The target was a TetR family transcriptional regulator from Bacillales.

Target sequence: MYIVRDNFPVQSFASSMSSASKGAPSFHNKFIAFLIEEFKDEMDKVKNKGLSEDVIVKFAANAYVGVLVSWLKEGMPSSPDIMAKELGILLERIV

Starting nanobody (VHH), numbered sequentially rather than by an antibody scheme: QVQLVESGGGLVQPGRSLRLSCAASGYTLSSGIAAWYRQAPGKQRELVASIFFDGETNYADSVKGRFTISRDNGKNTVYLQMNSLKPEDTAVYYCNVGVFGYWGQGTQVTVSS

Predicted starting complex, target first:
């Protein structure tokens, strides 16, 4: 399983959020839906035995977006590379 | 399993064009994300162009106006159209897809007179 080490998804999200006046809540929901599908494809069923797949992927997707939104509101206190690496480690532990 | 095959690289003269292709299997590009990176000898790999799940594109300043990323959903393939090539564009070009970041093997582009 690859750790999310490249920052283009994080950079792309930050770029899209600079256009937040175009319906930020709608974009957030679409991004969460996209992540849910990505995470379903990567789900480690052995690691997550005994937990609902649906709950795990929704948890991970919402947490991913929530962390990015917080990071942007704080003025990007760490680089996109660092953020992508940390989110990748968290995803590996959860998904 | 995700497999990516890049093609379209080669040796070309400055000012010419090339189109790189990245054919994906095991990952659906129509609803996905993709990027092209490049790495010149002795340098770090750098992001060249990306396309996000909603179709939004982004480019490195060094290639803006010359390169275009696109995808053909019917062929599950992402492209990099490279126009007005310069010697500084010489590198191995890599396709990357998905949030977890799957890589192709790379295709060499050499721009030299």
């Amino acid at each position: 399983m690859y750790i999310v080490r490249d920052n283009f998804p994080v950079q792309s999200f930050a770029s899209s959020m600079s256009s937040a006046s175009k319906g930020a809540p709608s974009f957030h929901n679409k991004f969460i839906a996209f992540l849910i599908e990505e995470f379903k494809d990567e789900m480690d069923k052995v690691k997550n035995k005994g937990l609902s797949e649906d709950v795990i992927v929704k948890f991970a997707a919402n947490a991913y977006v929530g962390v990015l939104v917080s990071w942007l509101k704080e003025g990007m206190p760490s680089s996109p590379d660092i953020m992508a690496k940390e989110l990748g480690i968290l995803l590996e532990r959860i998904v | 399993q995700v497999q990516l095959v890049e093609s379209g690289g080669g040796l070309v003269q400055p000012g010419r064009s090339l189109r790189l292709s990245c054919a994906a299997s095991g990952y659906t590009l129509s609803s996905g994300i993709a990027a092209w990176y490049r790495q010149a000898p002795g340098k770090q790999r750098e992001l060249v162009a990306s396309i996000f799940f909603d179709g939004e594109t982004n480019y490195a300043d060094s290639v803006k106006g010359r390169f275009t990323i696109s995808r053909d959903n019917g062929k599950n393939t992402v492209y990099l159209q490279m126009n007005s090539l310069k010697p500084e564009d010489t590198a191995v070009y890599y396709c990357n897809v998905g949030v977890f970041g799957y890589w192709g093997q790379g295709t060499q582009v050499t721009v030299s007179s």

None of these binders was made or assayed; all structures and effects on binding are predictions.

## Phe53→Pro

The CDR2 mutation Phe53→Pro was expected to hurt binding badly compared with the starting sequence. The phenylalanine had rested against target Phe27, Lys30, Phe31 and Phe34, a largely aromatic helical patch, and with proline the binder could not be placed reliably. Proline probably could not cover this patch, and its rigid backbone may also have distorted the loop.

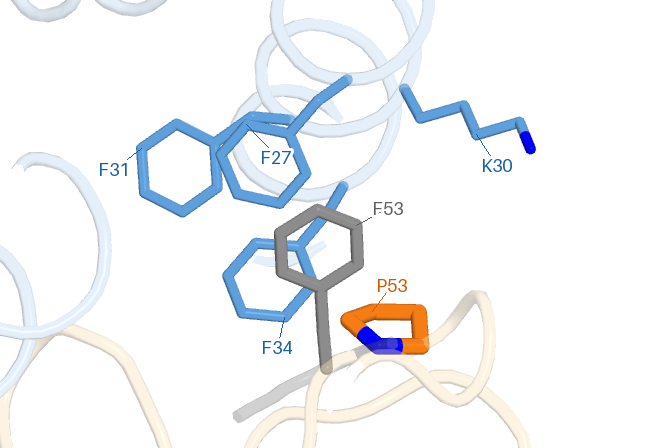
Phe53→Pro, with the old side chain in gray, the new one in orange, and target Phe27, Lys30, Phe31 and Phe34 in blue. Only one of the repeated predictions is pictured each time, with dashes for its possible hydrogen bonds; only those that persist from model to model count as bonds in the text.

## Ser31→Asn

In CDR1, Ser31→Asn was expected to make little difference, and it was not kept. Both side chains only grazed target Phe34, which suggests that the position was too peripheral for a polar swap to matter. Binder Asn58 gained a hydrogen bond to target Ser15 without evident benefit.

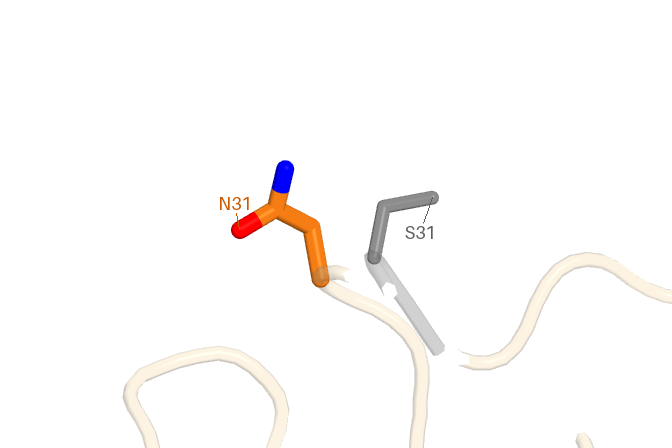
Ser31→Asn, with no target residue near enough to be drawn.

## Gly101→Ala

Gly101→Ala, in CDR3, was expected neither to help nor to hurt, so the parent sequence stayed the same. Glycine had made no consistent contact, while alanine brushed target Tyr2, Val4 and Asp6. Elsewhere, binder Phe100 reached target Val95 and binder Phe52 lost target Phe13, changes that may have offset each other.

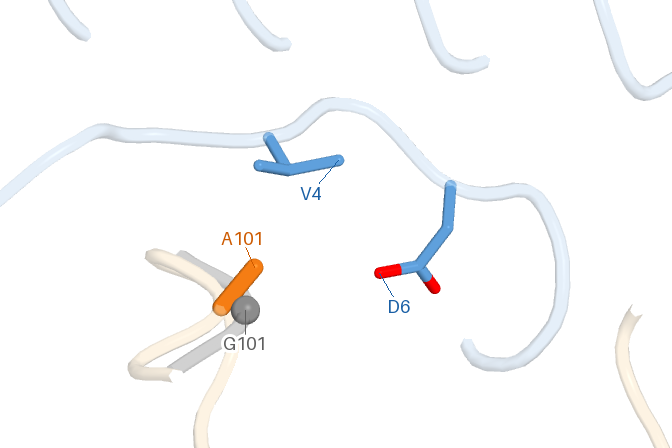
Gly101→Ala beside target Val4 and Asp6.

## Gly101→Ser

With Gly101→Ser, binding was expected to stay about the same, and glycine was retained. Neither residue held a lasting contact with the target. There seemed to be room for a small side chain, but no partner for the hydroxyl.

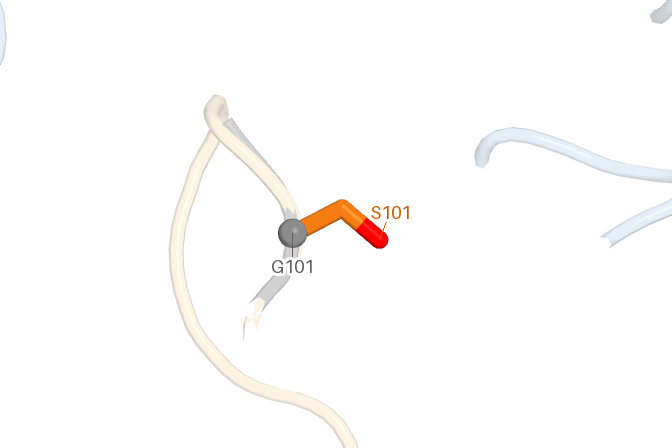
Gly101→Ser, with no target residue within drawing range.

## Phe52→Trp

Enlarging a CDR2 ring through Phe52→Trp left expected binding essentially unchanged, and the variant was set aside. Tryptophan kept the phenylalanine's contacts with target Ser12, Phe13, Phe27 and Phe31 and added Pro9. Both it and binder Asn58 also hydrogen-bonded to target Ser12. The contacts did not explain why these additions brought no gain.

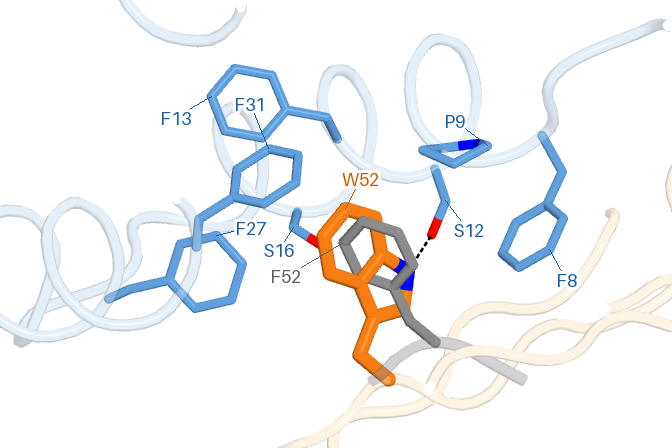
Phe52→Trp among target Pro9, Ser12, Phe13, Phe27 and Phe31.

## Asn58→Thr

No real change was expected from Asn58→Thr in CDR2, and it was not adopted. A glancing contact with target Ser15 gave way to an equally light one with Ser12, and binder Phe52 came off target Phe13. Either small polar residue appeared acceptable beside these serines.

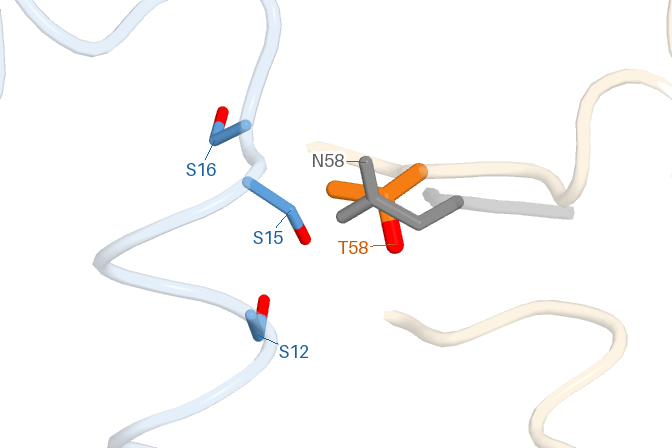
Asn58→Thr near target Ser12, Ser15 and Ser16.

## Phe52→Leu

Phe52→Leu was expected to help, and this variant became the parent sequence. Leucine kept target Ser12 and Phe13, gave up Phe27 and Phe31, and picked up Phe8. Its neighbours changed partners too: binder Ile33 moved from target Pro9 to Phe13, binder Tyr37 and Leu47 gained target Pro9, and binder Tyr37 and Ser50 left target Phe8.

Since the larger tryptophan had brought no gain, shape probably mattered more than size. A compact, branched hydrophobic side chain may have let the target's Phe8–Pro9 loop settle more comfortably against the nanobody.

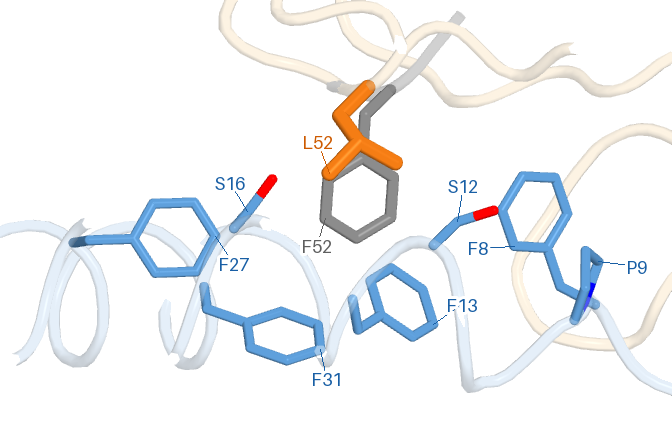
Phe52→Leu with target Phe8, Pro9, Ser12, Phe13, Phe27 and Phe31.

## Asn96→Leu

Added to the Leu52 parent, Asn96→Leu in CDR3 was expected to help, and it was carried forward. The asparagine had only skimmed target Asp6, Phe8 and Pro9, whereas leucine packed against Phe8. A hydrocarbon side chain suits an aromatic ring better than a polar amide does, which plausibly accounted for the gain.

The surroundings also adjusted. Binder Arg45 met target Asp6, binder Trp103 hydrogen-bonded to that residue's backbone, and binder Val99 traded target Phe39 for Phe34. Main-chain hydrogen bonds from binder Phe100 to target Asn7 and from binder Gly101 to target Asp6 were lost.

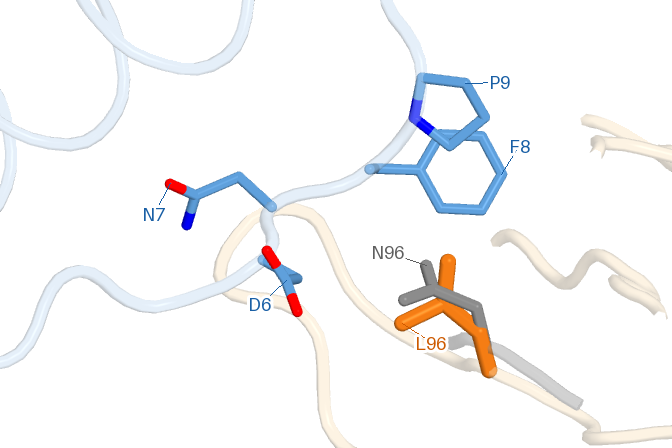
Asn96→Leu next to target Asp6, Asn7, Phe8 and Pro9.

## Gly98→Ile

Against the parent sequence, now carrying Leu52 and Leu96, Gly98→Ile was expected to hurt severely. This CDR3 glycine had lain lightly against target Phe8 and Glu38, and the variant gave no trustworthy binding arrangement. A bulky, β-branched residue may have had no room there, or may have disfavored the loop's conformation.

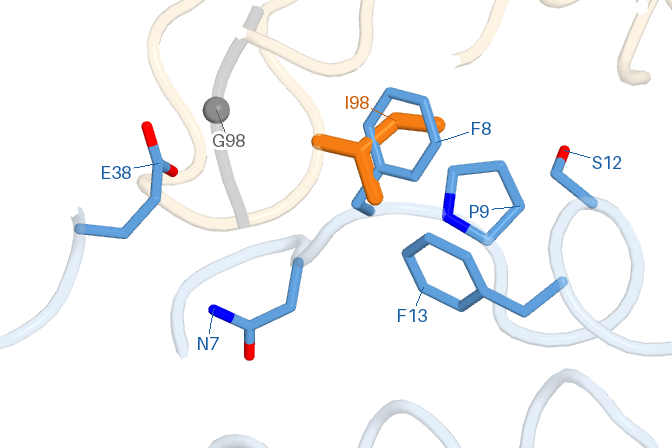
Gly98→Ile overlaid on the parent's pose, with target Asn7, Phe8, Pro9, Ser12, Phe13 and Glu38.

## Ser50→Ala

The expected effect of Ser50→Ala in CDR2 was neutral, and serine stayed. Its hydrogen bond to target Ser12 was replaced by a faint contact. Binder Arg45 also lost target Asp6, binder Leu52 lost target Phe8, and binder Asn58 lost its hydrogen bond to target Ser15. None of these interactions therefore seemed essential.

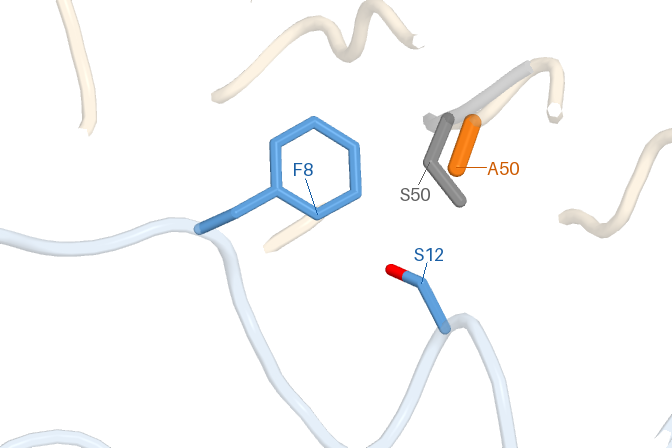
Ser50→Ala beside target Phe8 and Ser12.

## Ala34→Leu

Ala34→Leu in CDR1 was expected to hurt and was dropped. Leucine, like alanine, made only marginal contact with target Phe8, while binder Asn58 lost its hydrogen bonds to target Ser15 and the Ser12 backbone. The added bulk may have disturbed the nanobody's own packing, though the contacts gave no clear cause.

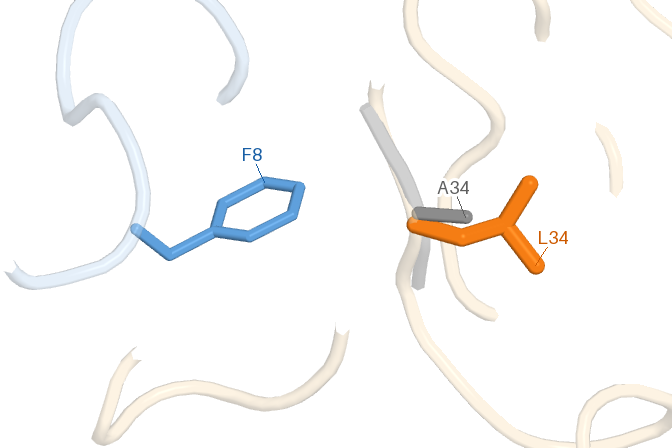
Ala34→Leu near target Phe8.

## Gly101→Phe

Placing a ring in CDR3 with Gly101→Phe was expected to hurt greatly. In the parent sequence, glycine lay loosely along target Arg5, Asp6, Asn7 and Phe8. Phenylalanine pressed against target Val4, Asp6, Phe8 and Pro9, but binder Ile33 and Leu52 both lost target Phe13, and binder Arg45 lost target Asp6. The ring seemed to win its local contacts at the expense of the central hydrophobic fit.

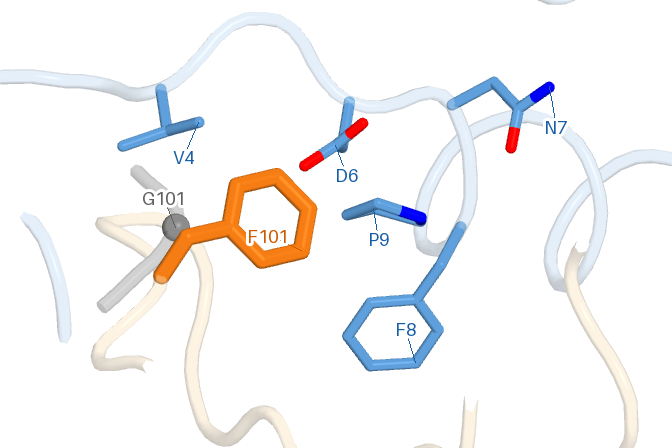
Gly101→Phe with target Val4, Asp6, Asn7, Phe8 and Pro9.

## Ile33→Asn

The CDR1 variant Ile33→Asn was expected to hurt binding sharply. Asparagine sat against the same target residues as isoleucine, namely Phe8, Phe13 and Phe34. Elsewhere, binder Asp54 gained target Phe27 and binder Arg45 lost target Asp6. The likely cause was chemical: an amide buried among aromatic rings gives up its hydrogen bonds to water and finds no good replacements.

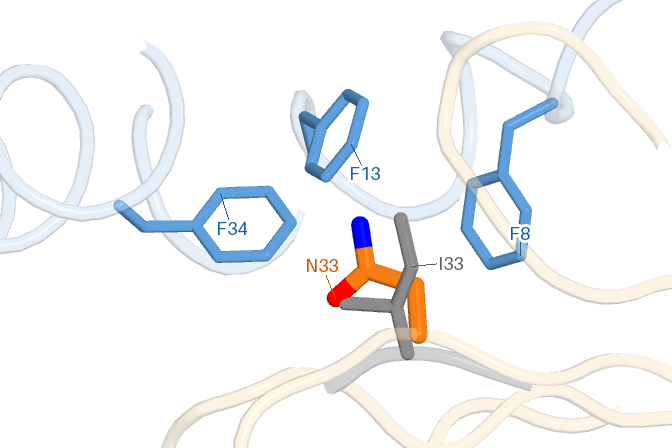
Ile33→Asn among target Phe8, Phe13 and Phe34.

## Phe100→Ala

Trimming a CDR3 side chain with Phe100→Ala was expected to hurt. Phenylalanine had contacted target Arg5, Phe39, Glu42, Leu91 and Val95, with a backbone hydrogen bond to Asn7. Alanine retained only Glu42 and formed a main-chain hydrogen bond with target Val4.

Binder Tyr37, Leu47 and Ser50 gained target Phe8, while other contacts lapsed, including binder Ile33 with target Phe13. This rearrangement apparently could not make up for uncovering the hydrophobic patch beneath the ring.

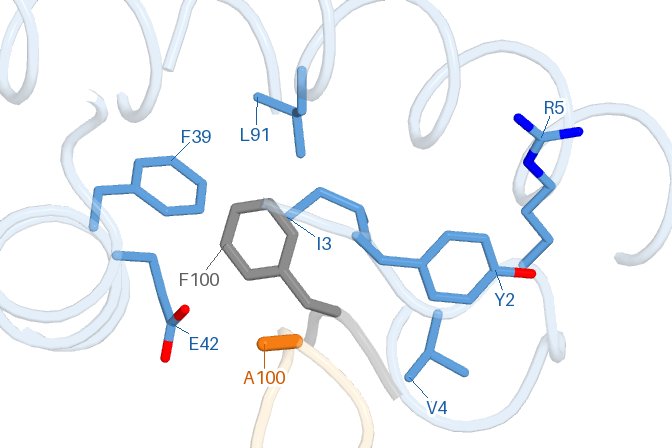
Phe100→Ala with target Val4, Arg5, Phe39, Glu42 and Leu91.

## Gly32→Asp

Gly32→Asp, in CDR1, was expected to hurt a great deal. Glycine had just reached target Phe34, and with aspartate the model settled on no dependable complex. A charge beside that ring could have been unfavorable, or the loop may have needed glycine's flexibility.

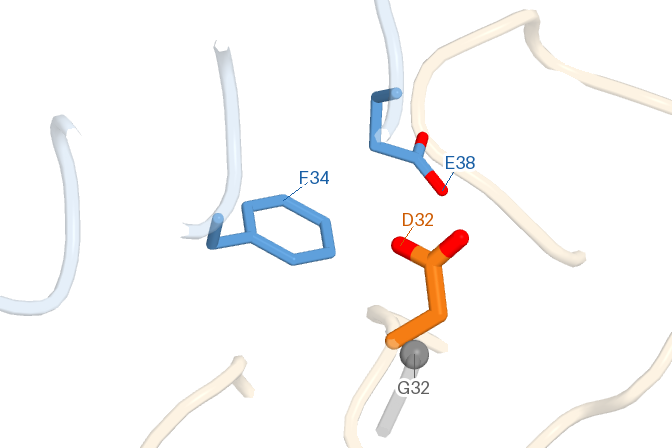
Gly32→Asp superimposed on the parent's pose, near target Phe34 and Glu38.

## Gly101→Leu

Relative to the parent sequence, Gly101→Leu was expected to hurt severely. The binder shifted, taking this position from the target's Arg5–Phe8 stretch to its Leu68, Trp71, Met83 and Ala84. Binder Ile33, Tyr37 and Arg45 lost target Phe13, Pro9 and Asp6, respectively. Together with the phenylalanine result, this suggested a size limit at position 101, although the tolerated alanine and serine had been tried on an earlier parent.

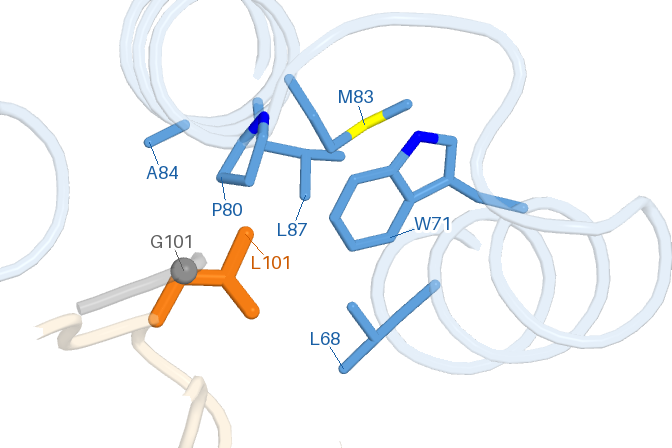
Gly101→Leu, with the parent binder overlaid on the new pose beside target Leu68, Trp71, Met83 and Ala84.

## Phe53→Tyr

Adding a hydroxyl through Phe53→Tyr was expected to hurt. Tyrosine held on to target Phe31 and Phe34 but lost Phe27 and Lys30. Binder Arg45 also left target Asp6, and binder Asn58 lost its bond to the target Ser12 backbone. The polar tip probably fitted this patch poorly; with the proline result, that pointed to a preference for a plain nonpolar ring.

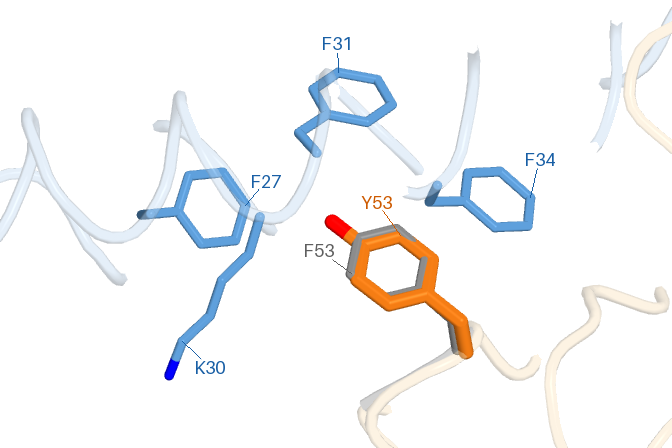
Phe53→Tyr against target Phe27, Lys30, Phe31 and Phe34.

## Glu56→Lys

The CDR2 charge reversal Glu56→Lys was expected to hurt. Glutamate had hydrogen-bonded to target Ser16, which lysine scarcely reached. Lysine's side chain cannot accept a hydrogen bond from serine, and that may explain the cost. Binder Arg45 and Asn58 also lost target Asp6 and Ser15, respectively, but the same losses had been harmless in Ser50→Ala.

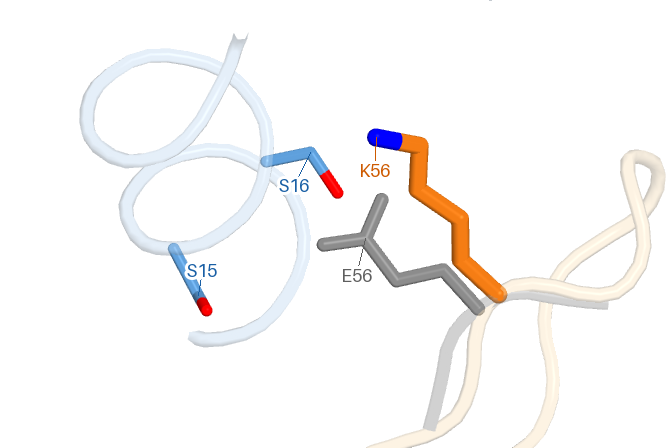
Glu56→Lys beside target Ser15 and Ser16.

## Gly98→Ala

Gly98→Ala added a single methyl group and was expected to hurt. Alanine kept the glycine's light contact with target Glu38 but lost that with Phe8. Among other shifts, binder Ile33 moved from target Phe13 to Pro9, and binder Tyr37 from target Pro9 to Asp6. The penalty was smaller than with isoleucine, consistent with a tight space or a backbone shape best suited to glycine.

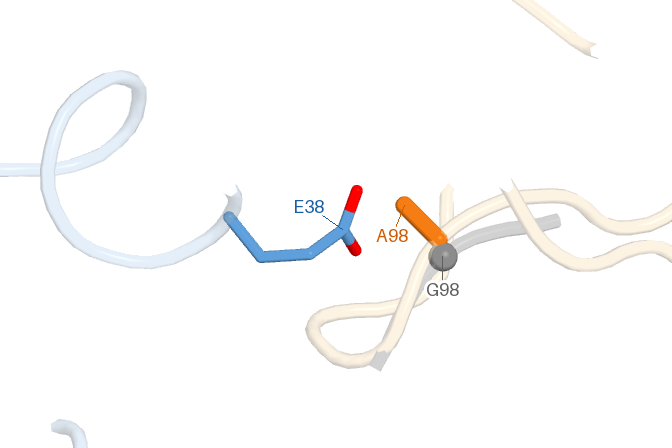
Gly98→Ala near target Glu38.

## The resulting design

The best design carried Phe52→Leu/Asn96→Leu. It was predicted to bind better than the starting nanobody, with moderate confidence in the modelled interface.

Final sequence: QVQLVESGGGLVQPGRSLRLSCAASGYTLSSGIAAWYRQAPGKQRELVASILFDGETNYADSVKGRFTISRDNGKNTVYLQMNSLKPEDTAVYYCLVGVFGYWGQGTQVTVSS

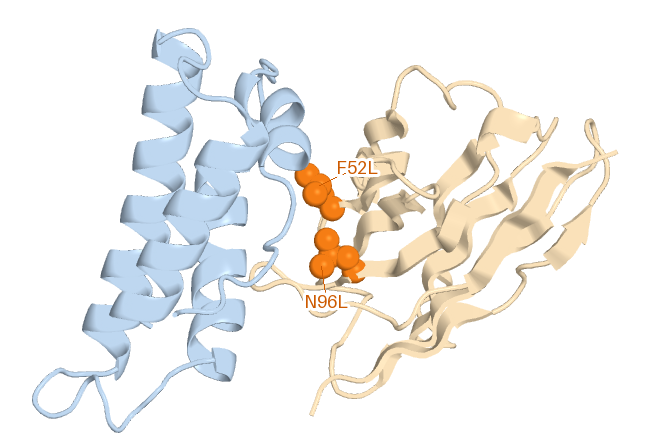
The whole final complex, with the target in pale blue, the binder in pale orange and the Phe52→Leu/Asn96→Leu side chains as orange spheres.

## What this target wants from a binder

The predictions favored well-fitted nonpolar side chains against the target's phenylalanines. Leucine was preferred at binder position 52, beside target Phe8 and Phe13, and at 96, against target Phe8. Binder Ile33 suited the space among target Phe8, Phe13 and Phe34. Phenylalanine was favored at binder position 53, over target Phe27, Phe31 and Phe34, and at 100, over target Phe39, Leu91 and Val95.

Around this core, the predictions favored a hydrogen-bond acceptor at binder position 56, facing target Ser16, while binder positions 31, 50 and 58 tolerated modest swaps. The final model also showed hydrogen bonds from binder Tyr27 to target Glu38 and from binder Tyr102 to target Glu42, with binder Val99 against target Phe34 and Leu35, but these positions were never varied.

The predictions disfavored polar groups at binder positions 33 and 53, loss of the ring at 53 or 100, lysine at 56, and bulk at 34 or 101. They also favored keeping binder Gly32 and Gly98, which hardly contacted the target yet tolerated none of the replacements tried.